Mutating a minibinder against a Rhizobacter glycosyltransferase 2-like protein

The target is a glycosyltransferase 2-like domain-containing protein from Rhizobacter sp. Root1221, possibly one domain of it: MGGIVSITALILSREPVTMMLPAGVVALNHCETFTTTAGIHAARRRALARVRTEHVFFLDSDDSLPHDIADVLDECVAAGRPLAYTDELTVRPGMAPLRSRPAPYDPVVHAGSPLMVHHLALMQTAAALSALRLIPSGDVWIEHPLYWQVAQGGAAYVPRVGYHWHRRMNGMHRASGIVAAQARGTAWCIRRSGADEFKRRTRDAAVARAAGF

The starting design is a 66-residue minibinder: MDLEEIFLEVLRDLGLDDDDDYVFFKENALELIKYNYPDTDDKAEIKKAFKESLDEFVKVMEEDDD

Predicted starting complex, target first:
């Protein structure tokens, strides 16, 4: 790892958290109380505006990073793209970890699939701030349109595990309207990518699946 | 629990079941349900979430021609 701090791990939480981070990565704890999707959206915008490093990624306070994360982040930076994203390990109590492998970037596929770019998603800070000016404000779950918009400047898939997403078996609580806010973000992405092309490609894939291809 | 069958029920309830466009909504709606409700077997809760998702997709496809 180089000696210059170039990456911010942006932690949005109700209370400050201490997390183990490699050299070259600085935590930005942005503490807010938010109970609505609009509040979450506004908080993420405010948090991103505080970032002073060349790169940034979101880090949820209840998740963890792989022990080799410094090497993974170096590879993400070296890709030289506005967005670099990795595999994710889903960790649930009592179950074997499950590794996602999202695939090389395709903007039309990403427009309809928020989880294609989920964790870890490293953004060039300047590209993220520019994207914030283009994506919807208001009651929208910001991550999908943010990542999609950043990725239109270029995206790199780094096929390494960059993130451990800790999911609970039970007790998941849904904020009112979160599914609708997620759907609004995805719908925006579909329209920006070209709704006719998205429909055609989705229909062709469904036809091929039904035919056994 | 057969999430695809529940999705088809919601399409029928909304009068969208003969619309070829539901194909492109299906995969996203399933992804959102798997993301937000990984362990639920409450069919009514799942139907409500699918409806919320479809309501938004239909509105955007009909309203935003900018």
């Amino acid at each position: 790892m180089g000696g210059i701090v170039s990456i911010t791990a942006l932690i949005l939480s109700r209370e400050p958290v201490t997390m183990m981070l490699p050299a070259g990565v600085v935590a930005l704890n942005h503490c807010e109380t938010f109970t609505t999707t609009a509040g979450i959206h506004a908080a993420r915008r405010r948090a991103l505006a505080r970032v002073r490093t060349e790169h940034v990624f979101f880090l949820d306070s209840d998740d963890s990073l792989p022990h080799d994360i410094a090497d993974v982040l170096d590879e993400c930076v070296a890709a030289g793209r506005p967005l670099a994203y990795t595999d994710e390990l889903t960790v649930r109590p009592g179950m074997a970890p499950l590794r996602s492998r999202p695939a090389p970037y395709d903007p039309v596929v990403h427009a309809g699939s928020p989880l294609m770019v989920h964790h870890l998603a490293l953004m060039q800070t300047a590209a993220a701030l520019s994207a914030l000016r283009l994506i919807p404000s208001g009651d929208v779950w910001i991550e999908h349109p943010l990542y999609w918009q950043v990725a239109q400047g270029g995206a790199a898939y780094v096929p390494r595990v960059g993130y451990h997403w800790h999911r609970r078996m039970n007790g998941m609580h849904r904020a009112s309207g979160i599914v609708a806010a997620q759907a609004r973000g995805t719908a925006w992405c579909i329209r920006r990518s070209g709704a006719d092309e998205f429909k055609r490609r989705t229909r062709d894939a469904a036809v091929a699946r039904a035919a056994g291809f | 629990m057969d999430l695809e069958e529940i999705f088809l029920e919601v399409l029928r309830d909304l009068g969208l079941d003969d619309d070829d466009d539901y194909v492109f909504f299906k995969e996203n709606a399933l992804e959102l349900i798997k993301y937000n409700y990984p362990d639920t077997d409450d069919k009514a809760e799942i139907k409500k979430a699918f409806k919320e998702s479809l309501d938004e997709f239909v509105k955007v496809m009909e309203e935003d021609d900018d």

The site centers on a target helix bearing Gln182, Ala183, Arg184, Thr186, Ala187 and Arg191, with loop residues such as Leu115, Arg167 and Arg174 nearby. The binder initially meets it with its second and third helices and the loop between them. Residues numbered up to 66 below are the binder's, and all higher numbers are the target's.

All structures and binding outcomes here come from computation, and none has been measured. Each step mutates the baseline, meaning the best design so far, and is compared with it.

1. What happens on changing tyrosine 35 to aspartate and aspartate 39 to leucine? The pair is predicted to be severely damaging. In the baseline, Tyr35 in the second helix rests against Leu115 and Trp165 and hydrogen-bonds to Arg167 through its backbone, while Asp39 in the loop forms a salt bridge with Arg92 and touches Met169. The variant has no reliable placement. Putting charge beside hydrophobic residues and removing a salt bridge could both contribute.

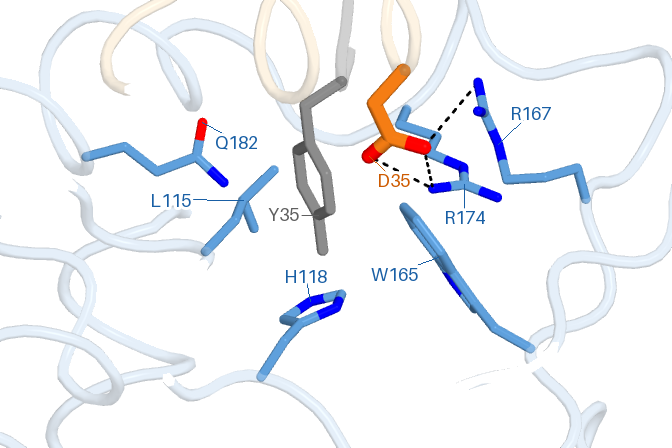
Tyrosine 35 to aspartate near Leu115, Trp165 and Arg167, with the old side chain gray, the new one orange and target residues blue. Each close-up shows one of several predicted models, with close polar atoms joined by dashes; a bond that most other predictions lack is treated as absent in the text.

2. How does the design fare with asparagine 36 to glycine and glutamate 45 to aspartate? These mutations are predicted to be very damaging, and the binding mode becomes uncertain. Asn36, in the second helix, hydrogen-bonds to Gln182, and Glu45, in the third, pairs with Arg174. Glycine has no side chain for that bond and tends to loosen helices, while aspartate may fall short of the arginine.

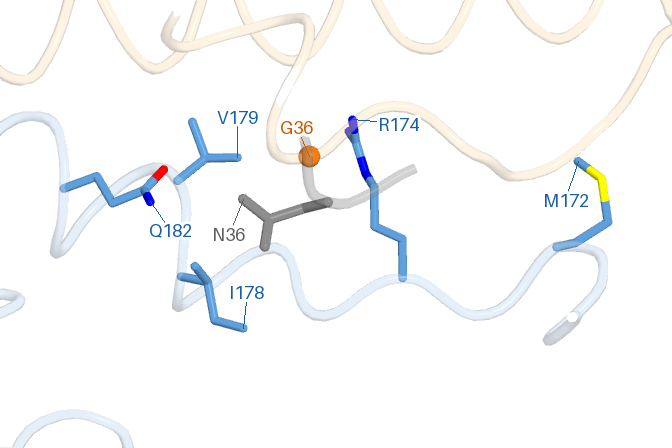
Asparagine 36 to glycine, with target Arg174, Val179 and Gln182.

3. What follows from tyrosine 35 to alanine with tyrosine 37 to glutamate? The result is predicted to be damaging. Alanine offers little surface to Leu115 and Trp165, and glutamate removes the loop ring that lies against Arg174 and hydrogen-bonds to it. No dependable pose emerges to show whether the new acid pairs with that arginine.

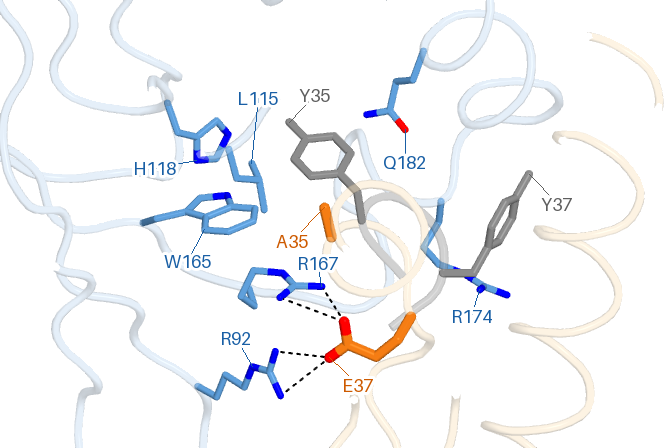
Tyrosine 35 to alanine and tyrosine 37 to glutamate, with target Leu115, Trp165 and Arg174.

4. What about tyrosine 35 to asparagine and valine 60 to phenylalanine? Both together are predicted to be tolerated, with no real gain, so the baseline stays. Asn35 keeps the tyrosine's contacts with Leu115, Trp165 and Arg167, suggesting that a ring is not essential here. In the third helix, Phe60 extends beyond Ala187 to Ile190 and Arg191, though this might be offsetting a cost at position 35.

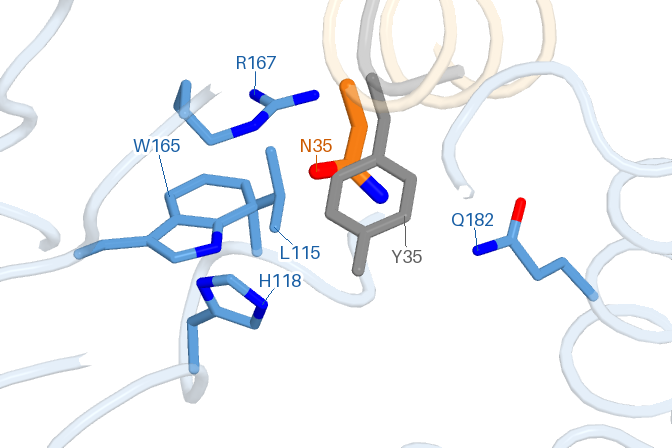
Tyrosine 35 to asparagine, with target Leu115, Trp165 and Arg167.

5. How do phenylalanine 57 to methionine and aspartate 64 to glutamate, both in the third helix, compare? They are predicted to be tolerated, leaving the design about level, and are not kept. Met57 covers Ala183, Thr186 and Ala187 as the ring does. Glu64, however, only grazes Arg191, giving up the salt bridge and backbone hydrogen bond of Asp64.

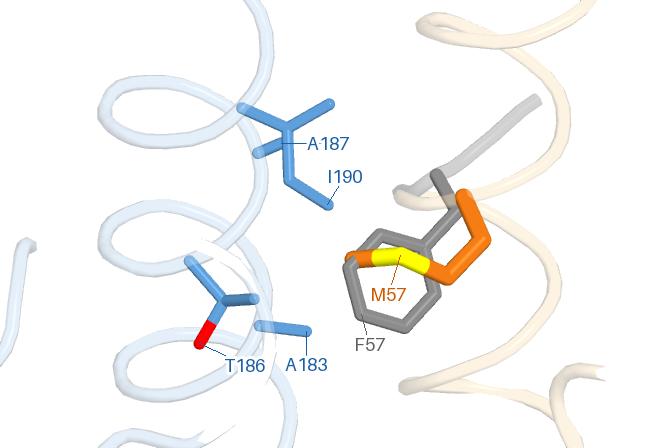
Phenylalanine 57 to methionine, with target Ala183, Thr186 and Ala187.

6. What is the effect of glutamate 56 to methionine and methionine 61 to histidine? The model predicts heavy damage and cannot settle on a complex. In the third helix, Glu56 lies over Ala180 and Ala183 and forms a salt bridge with Arg184, which methionine cannot do. Met61 only brushes Arg191, Ala195 and Lys199, so the lost bridge is the more obvious suspect, but histidine may share the blame.

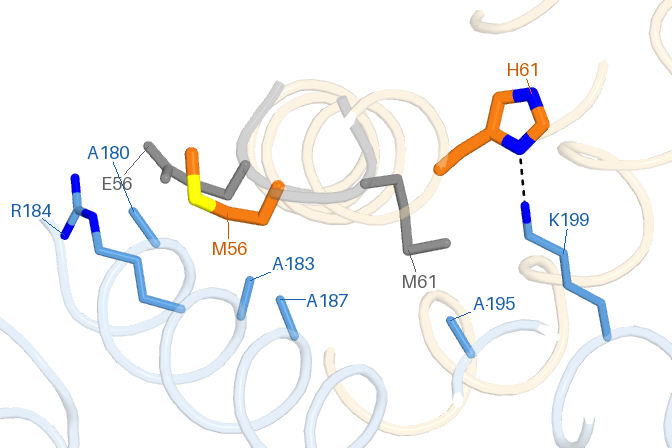
Glutamate 56 to methionine and methionine 61 to histidine, with target Arg184, Ala195 and Lys199.

7. Where do tyrosine 37 to tryptophan and glutamate 45 to glutamine lead? This combination is predicted to be damaging, with no trustworthy pose. Both original residues hold Arg174. Tryptophan remains aromatic but lacks the hydroxyl, and glutamine keeps the length but drops the charge, so the hold on that arginine may weaken from both sides.

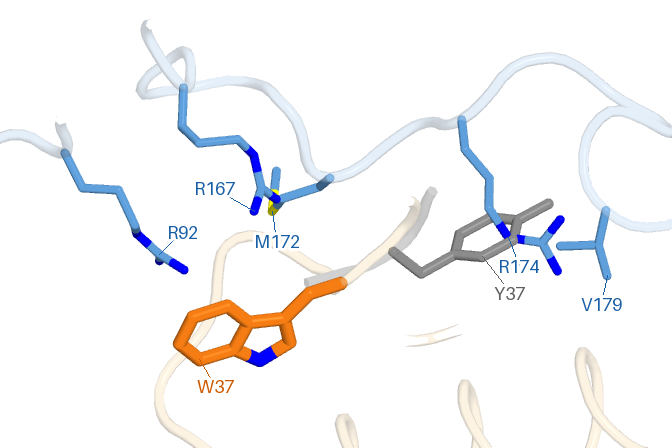
Tyrosine 37 to tryptophan, with target Arg167, Met172 and Arg174.

8. What comes of glutamate 31 to aspartate and phenylalanine 57 to tryptophan? A damaging effect is predicted, and the binder's position is unresolved. Glu31, in the second helix, hydrogen-bonds to Ser113 and touches Leu115, which a shorter acid may not reach. Tryptophan may also be too bulky against Ala183, Thr186 and Ala187, where phenylalanine and methionine both fit.

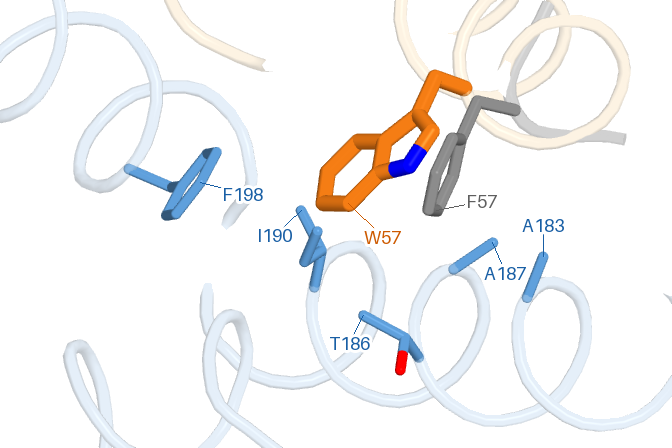
Phenylalanine 57 to tryptophan, with target Ala183, Thr186, Ala187 and Ile190.

9. How does the second helix respond to asparagine 28 to lysine and glutamate 31 to leucine? The change is predicted to be strongly damaging. Asn28 hydrogen-bonds to Thr186 and the backbone of Gly112, next to Glu31's bond with Ser113. A long cation and a nonpolar side chain seem unlikely to reproduce this network, although the variant yields no firm structure to inspect.

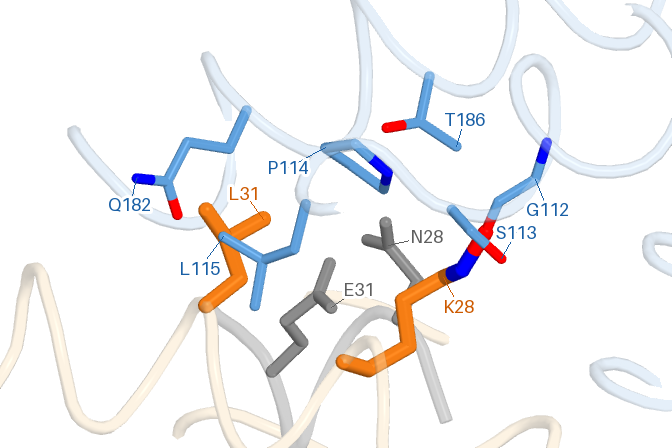
Asparagine 28 to lysine and glutamate 31 to leucine, with target Gly112, Ser113 and Thr186.

10. What do glutamate 52 to aspartate and glutamate 56 to arginine do in the third helix? They are predicted to be highly damaging, leaving no convincing pose. Glu52 hardly reaches Val179 and Ala180, whereas Arg56 would put a positive charge opposite Arg184. As in step 6, losing that salt bridge is a plausible cause, though never tested alone.

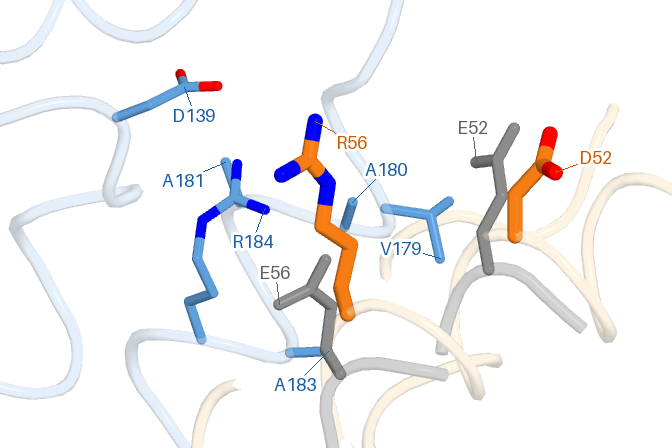
Glutamate 52 to aspartate and glutamate 56 to arginine, overlaid on the baseline's pose near target Val179, Ala180 and Arg184.

11. What results from aspartate 19 to glutamate with phenylalanine 57 to methionine? This pair is predicted to be advantageous and becomes the baseline. Met57 keeps Thr186 and Ala187 and trades Ala183 for Ile190, perhaps because a flexible chain adapts to the helix surface. Tyr37 stops packing against Arg174. Position 19, in the second helix, has no lasting target contact either way. Since Met57 brings no gain alongside Glu64 in step 5, the contacts do not fully explain this one.

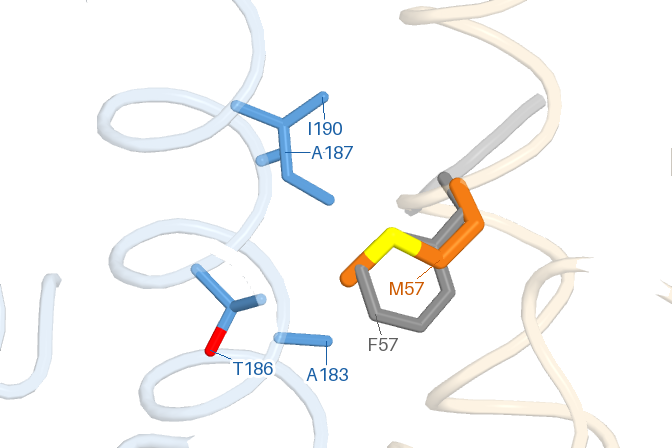
Phenylalanine 57 to methionine, with target Ala183, Thr186, Ala187 and Ile190.

12. How do glutamate 27 to tryptophan and leucine 32 to alanine perform? Severe damage is predicted, with no clear docking arrangement. Both sit in the second helix, where Leu32 lies against Gln182 and Ala183, so alanine probably leaves a gap. Glu27 has no persistent target contact here, but replacing its charge with a large ring could matter too.

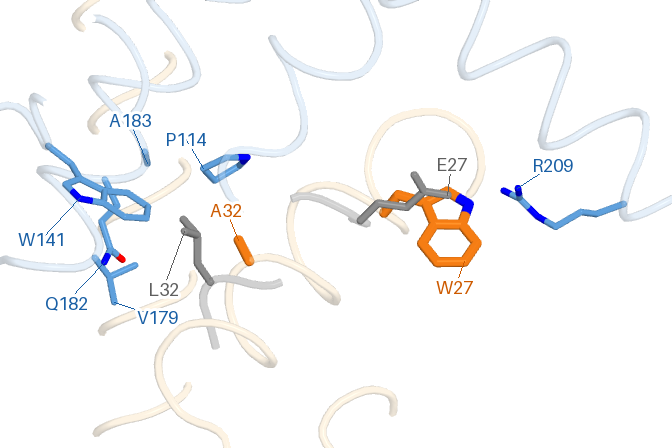
Glutamate 27 to tryptophan and leucine 32 to alanine, superimposed on the baseline's pose near target Pro114, Gln182 and Ala183.

13. What if asparagine 28 goes to leucine and asparagine 36 to arginine? That is predicted to be very damaging, and no pose is credible. Leucine's side chain cannot hydrogen-bond to Gly112 or Thr186. Arginine is much longer than the amide that meets Gln182, and it brings positive charge to an arginine-rich site. Either could upset the fit.

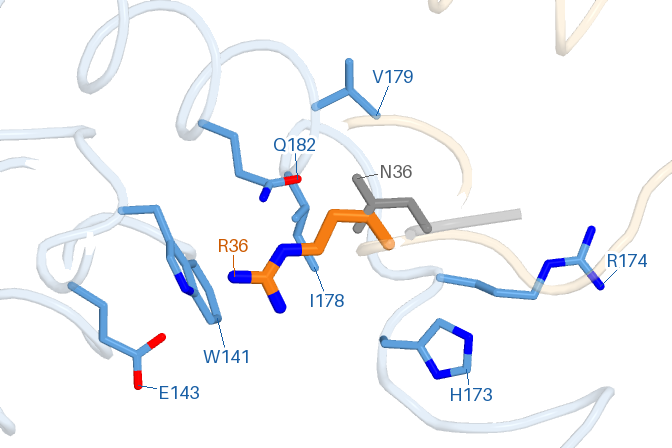
Asparagine 36 to arginine, with target Arg174, Ile178 and Gln182.

14. What is the outcome of valine 23 to isoleucine and methionine 61 to phenylalanine? The mutations are predicted to be advantageous, and both carry forward. Ile23, in the second helix, reaches Thr202 and Ala206, where valine has no regular contact. Phe61 adds Ala195 and Phe198 to methionine's contact with Lys199. Elsewhere, Tyr37 packs against Arg174 again, Val60 meets Ile190, and Lys59 makes a backbone hydrogen bond to Arg191. Broader nonpolar coverage likely helps.

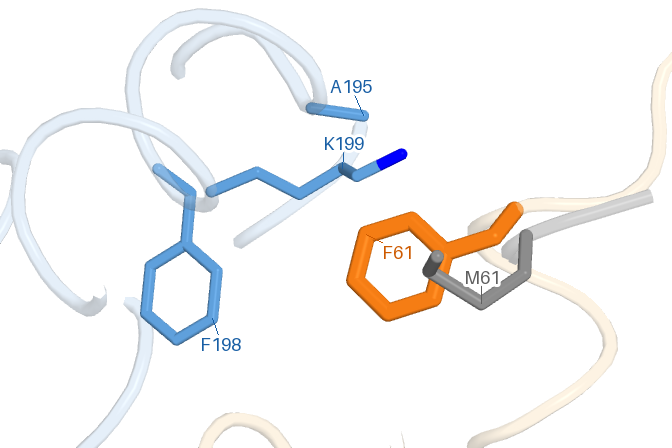
Methionine 61 to phenylalanine, with target Ala195, Phe198 and Lys199.

15. What happens with leucine 32 to isoleucine and alanine 49 to leucine? Together they are predicted to be advantageous and form the new baseline. Ile32 keeps Gln182, leaves Ala183 and gains Pro114, Leu115 and Val179. In the third helix, Leu49 presses on Val179, which alanine only skims. The binder shifts, bringing Leu14 onto Gly212 and Phe213 and Leu16 onto Ala205, while Ile23 loses its contacts and Asp20 its salt bridge with Arg203. The gain may reflect both local hydrophobic packing and this repositioning.

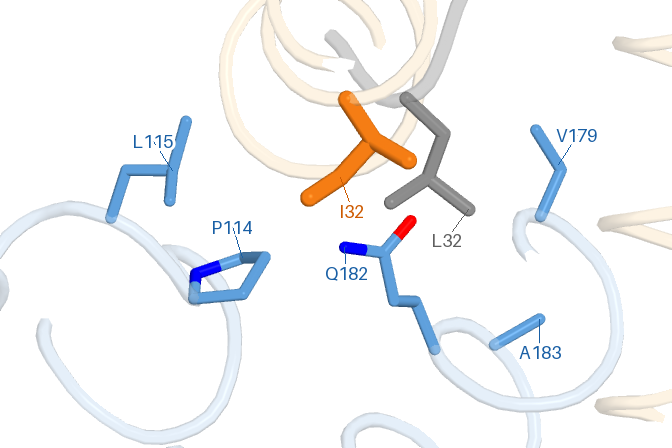
Leucine 32 to isoleucine, with target Pro114, Leu115, Val179 and Gln182.

16. How do phenylalanine 25 to histidine and glutamate 27 to aspartate affect the design? They are predicted to be sharply damaging. In the baseline's second helix, Phe25 rests on Arg201 and Ala205, and Glu27 on Ser113. Neither replacement holds a contact, perhaps because histidine is more polar and aspartate shorter. The pose moves, and although Asn28 regains its bonds to Gly112 and Thr186, Leu14 leaves Gly212 and Phe213, and Asp20 loses a salt bridge with Arg201.

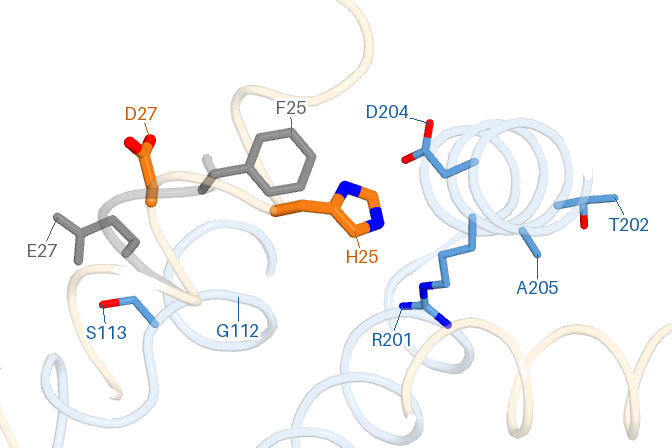
Phenylalanine 25 to histidine and glutamate 27 to aspartate, with target Ser113, Arg201 and Ala205.

17. What about glutamate 27 to glutamine and aspartate 66 to glutamine? These, too, are predicted to be strongly damaging. Gln27 loses Ser113, and the terminal position 66 stays free of steady contact. Phe24 loses Arg201, Phe25 loses Ala205 and Leu14 loses Gly212, despite new packing by Asp21, Asn28 and Glu31. Removing negative charge may weaken attraction to this basic site, but the contacts do not explain so large a drop.

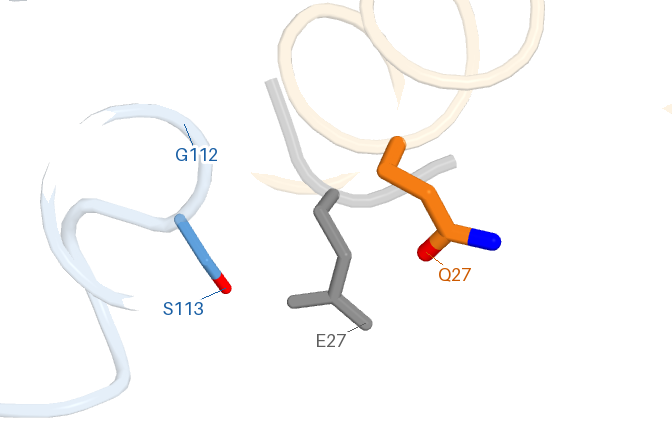
Glutamate 27 to glutamine, with target Gly112 and Ser113.

18. What follows from asparagine 28 to valine and isoleucine 33 to valine? The pair is predicted to be heavily damaging. Asn28 is only lightly engaged with Gly112, Pro114 and Thr186 in the baseline, whereas Val28 packs against Ile190 and Phe198. Position 33, also in the second helix, stays off the target. The binder shifts, gaining contacts at Ile32, Tyr35 and Asn36 but pulling Leu14 from Gly212 and Phe213 and Leu16 from Ala205. Those losses may outweigh the new packing.

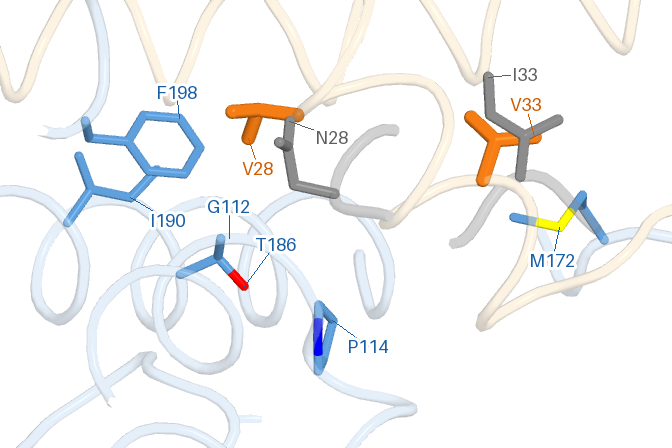
Asparagine 28 to valine and isoleucine 33 to valine, with target Thr186, Ile190 and Phe198.

The best design is the one from step 15, carrying Glu19, Ile23, Ile32, Leu49, Met57 and Phe61. It is predicted to be far better than the start, with a confidently modelled interface: MDLEEIFLEVLRDLGLDDEDDYIFFKENALEIIKYNYPDTDDKAEIKKLFKESLDEMVKVFEEDDD

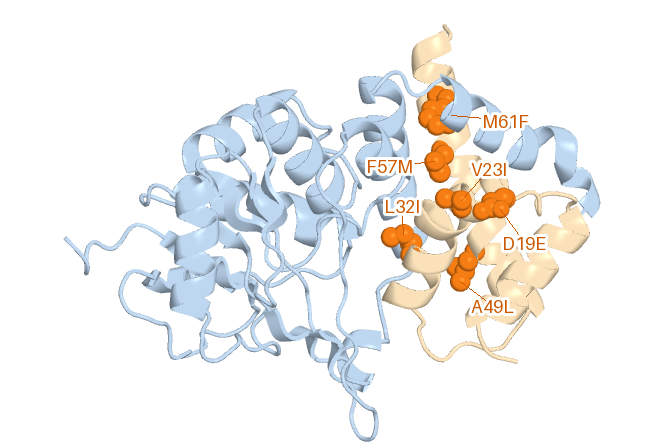
The final complex, with the target pale blue, the binder pale orange and side chains that differ from the start as orange spheres.

The predictions favor broad hydrophobic coverage of this target. Branched aliphatic side chains suit positions 32 and 49 around Val179. Flexible Met57 lies over Ala183, Ala187 and Thr202, while aromatic Phe24 and Phe61 cover Ile190 and its surroundings. Phe25 and Leu16 meet Ala205, and Leu14, Phe50 and Leu54 gather around Phe213. Position 35 accepts neutral tyrosine or, alongside Phe60, asparagine against Leu115 and Trp165.

They also favor acids facing the target's arginines: Asp20 and Asp21 at Arg201, Asp39 at Arg92, Glu56 at Arg184, Glu63 at Arg191 and Asp65 at Arg203. Asn36 supplies an amide for Gln182. Glu27 and Asn28 are worth keeping despite their modest final contacts, since every variant replacing either fares much worse.

Because all mutations come in pairs, no single one is proven responsible. Still, the predictions argue against removing the acid at 39 or 56, shrinking 32 or 35 to alanine, placing tryptophan at 57, adding positive charge at 28, 36 or 56, and gaining local contacts at the expense of the packing around Ala205 and Phe213.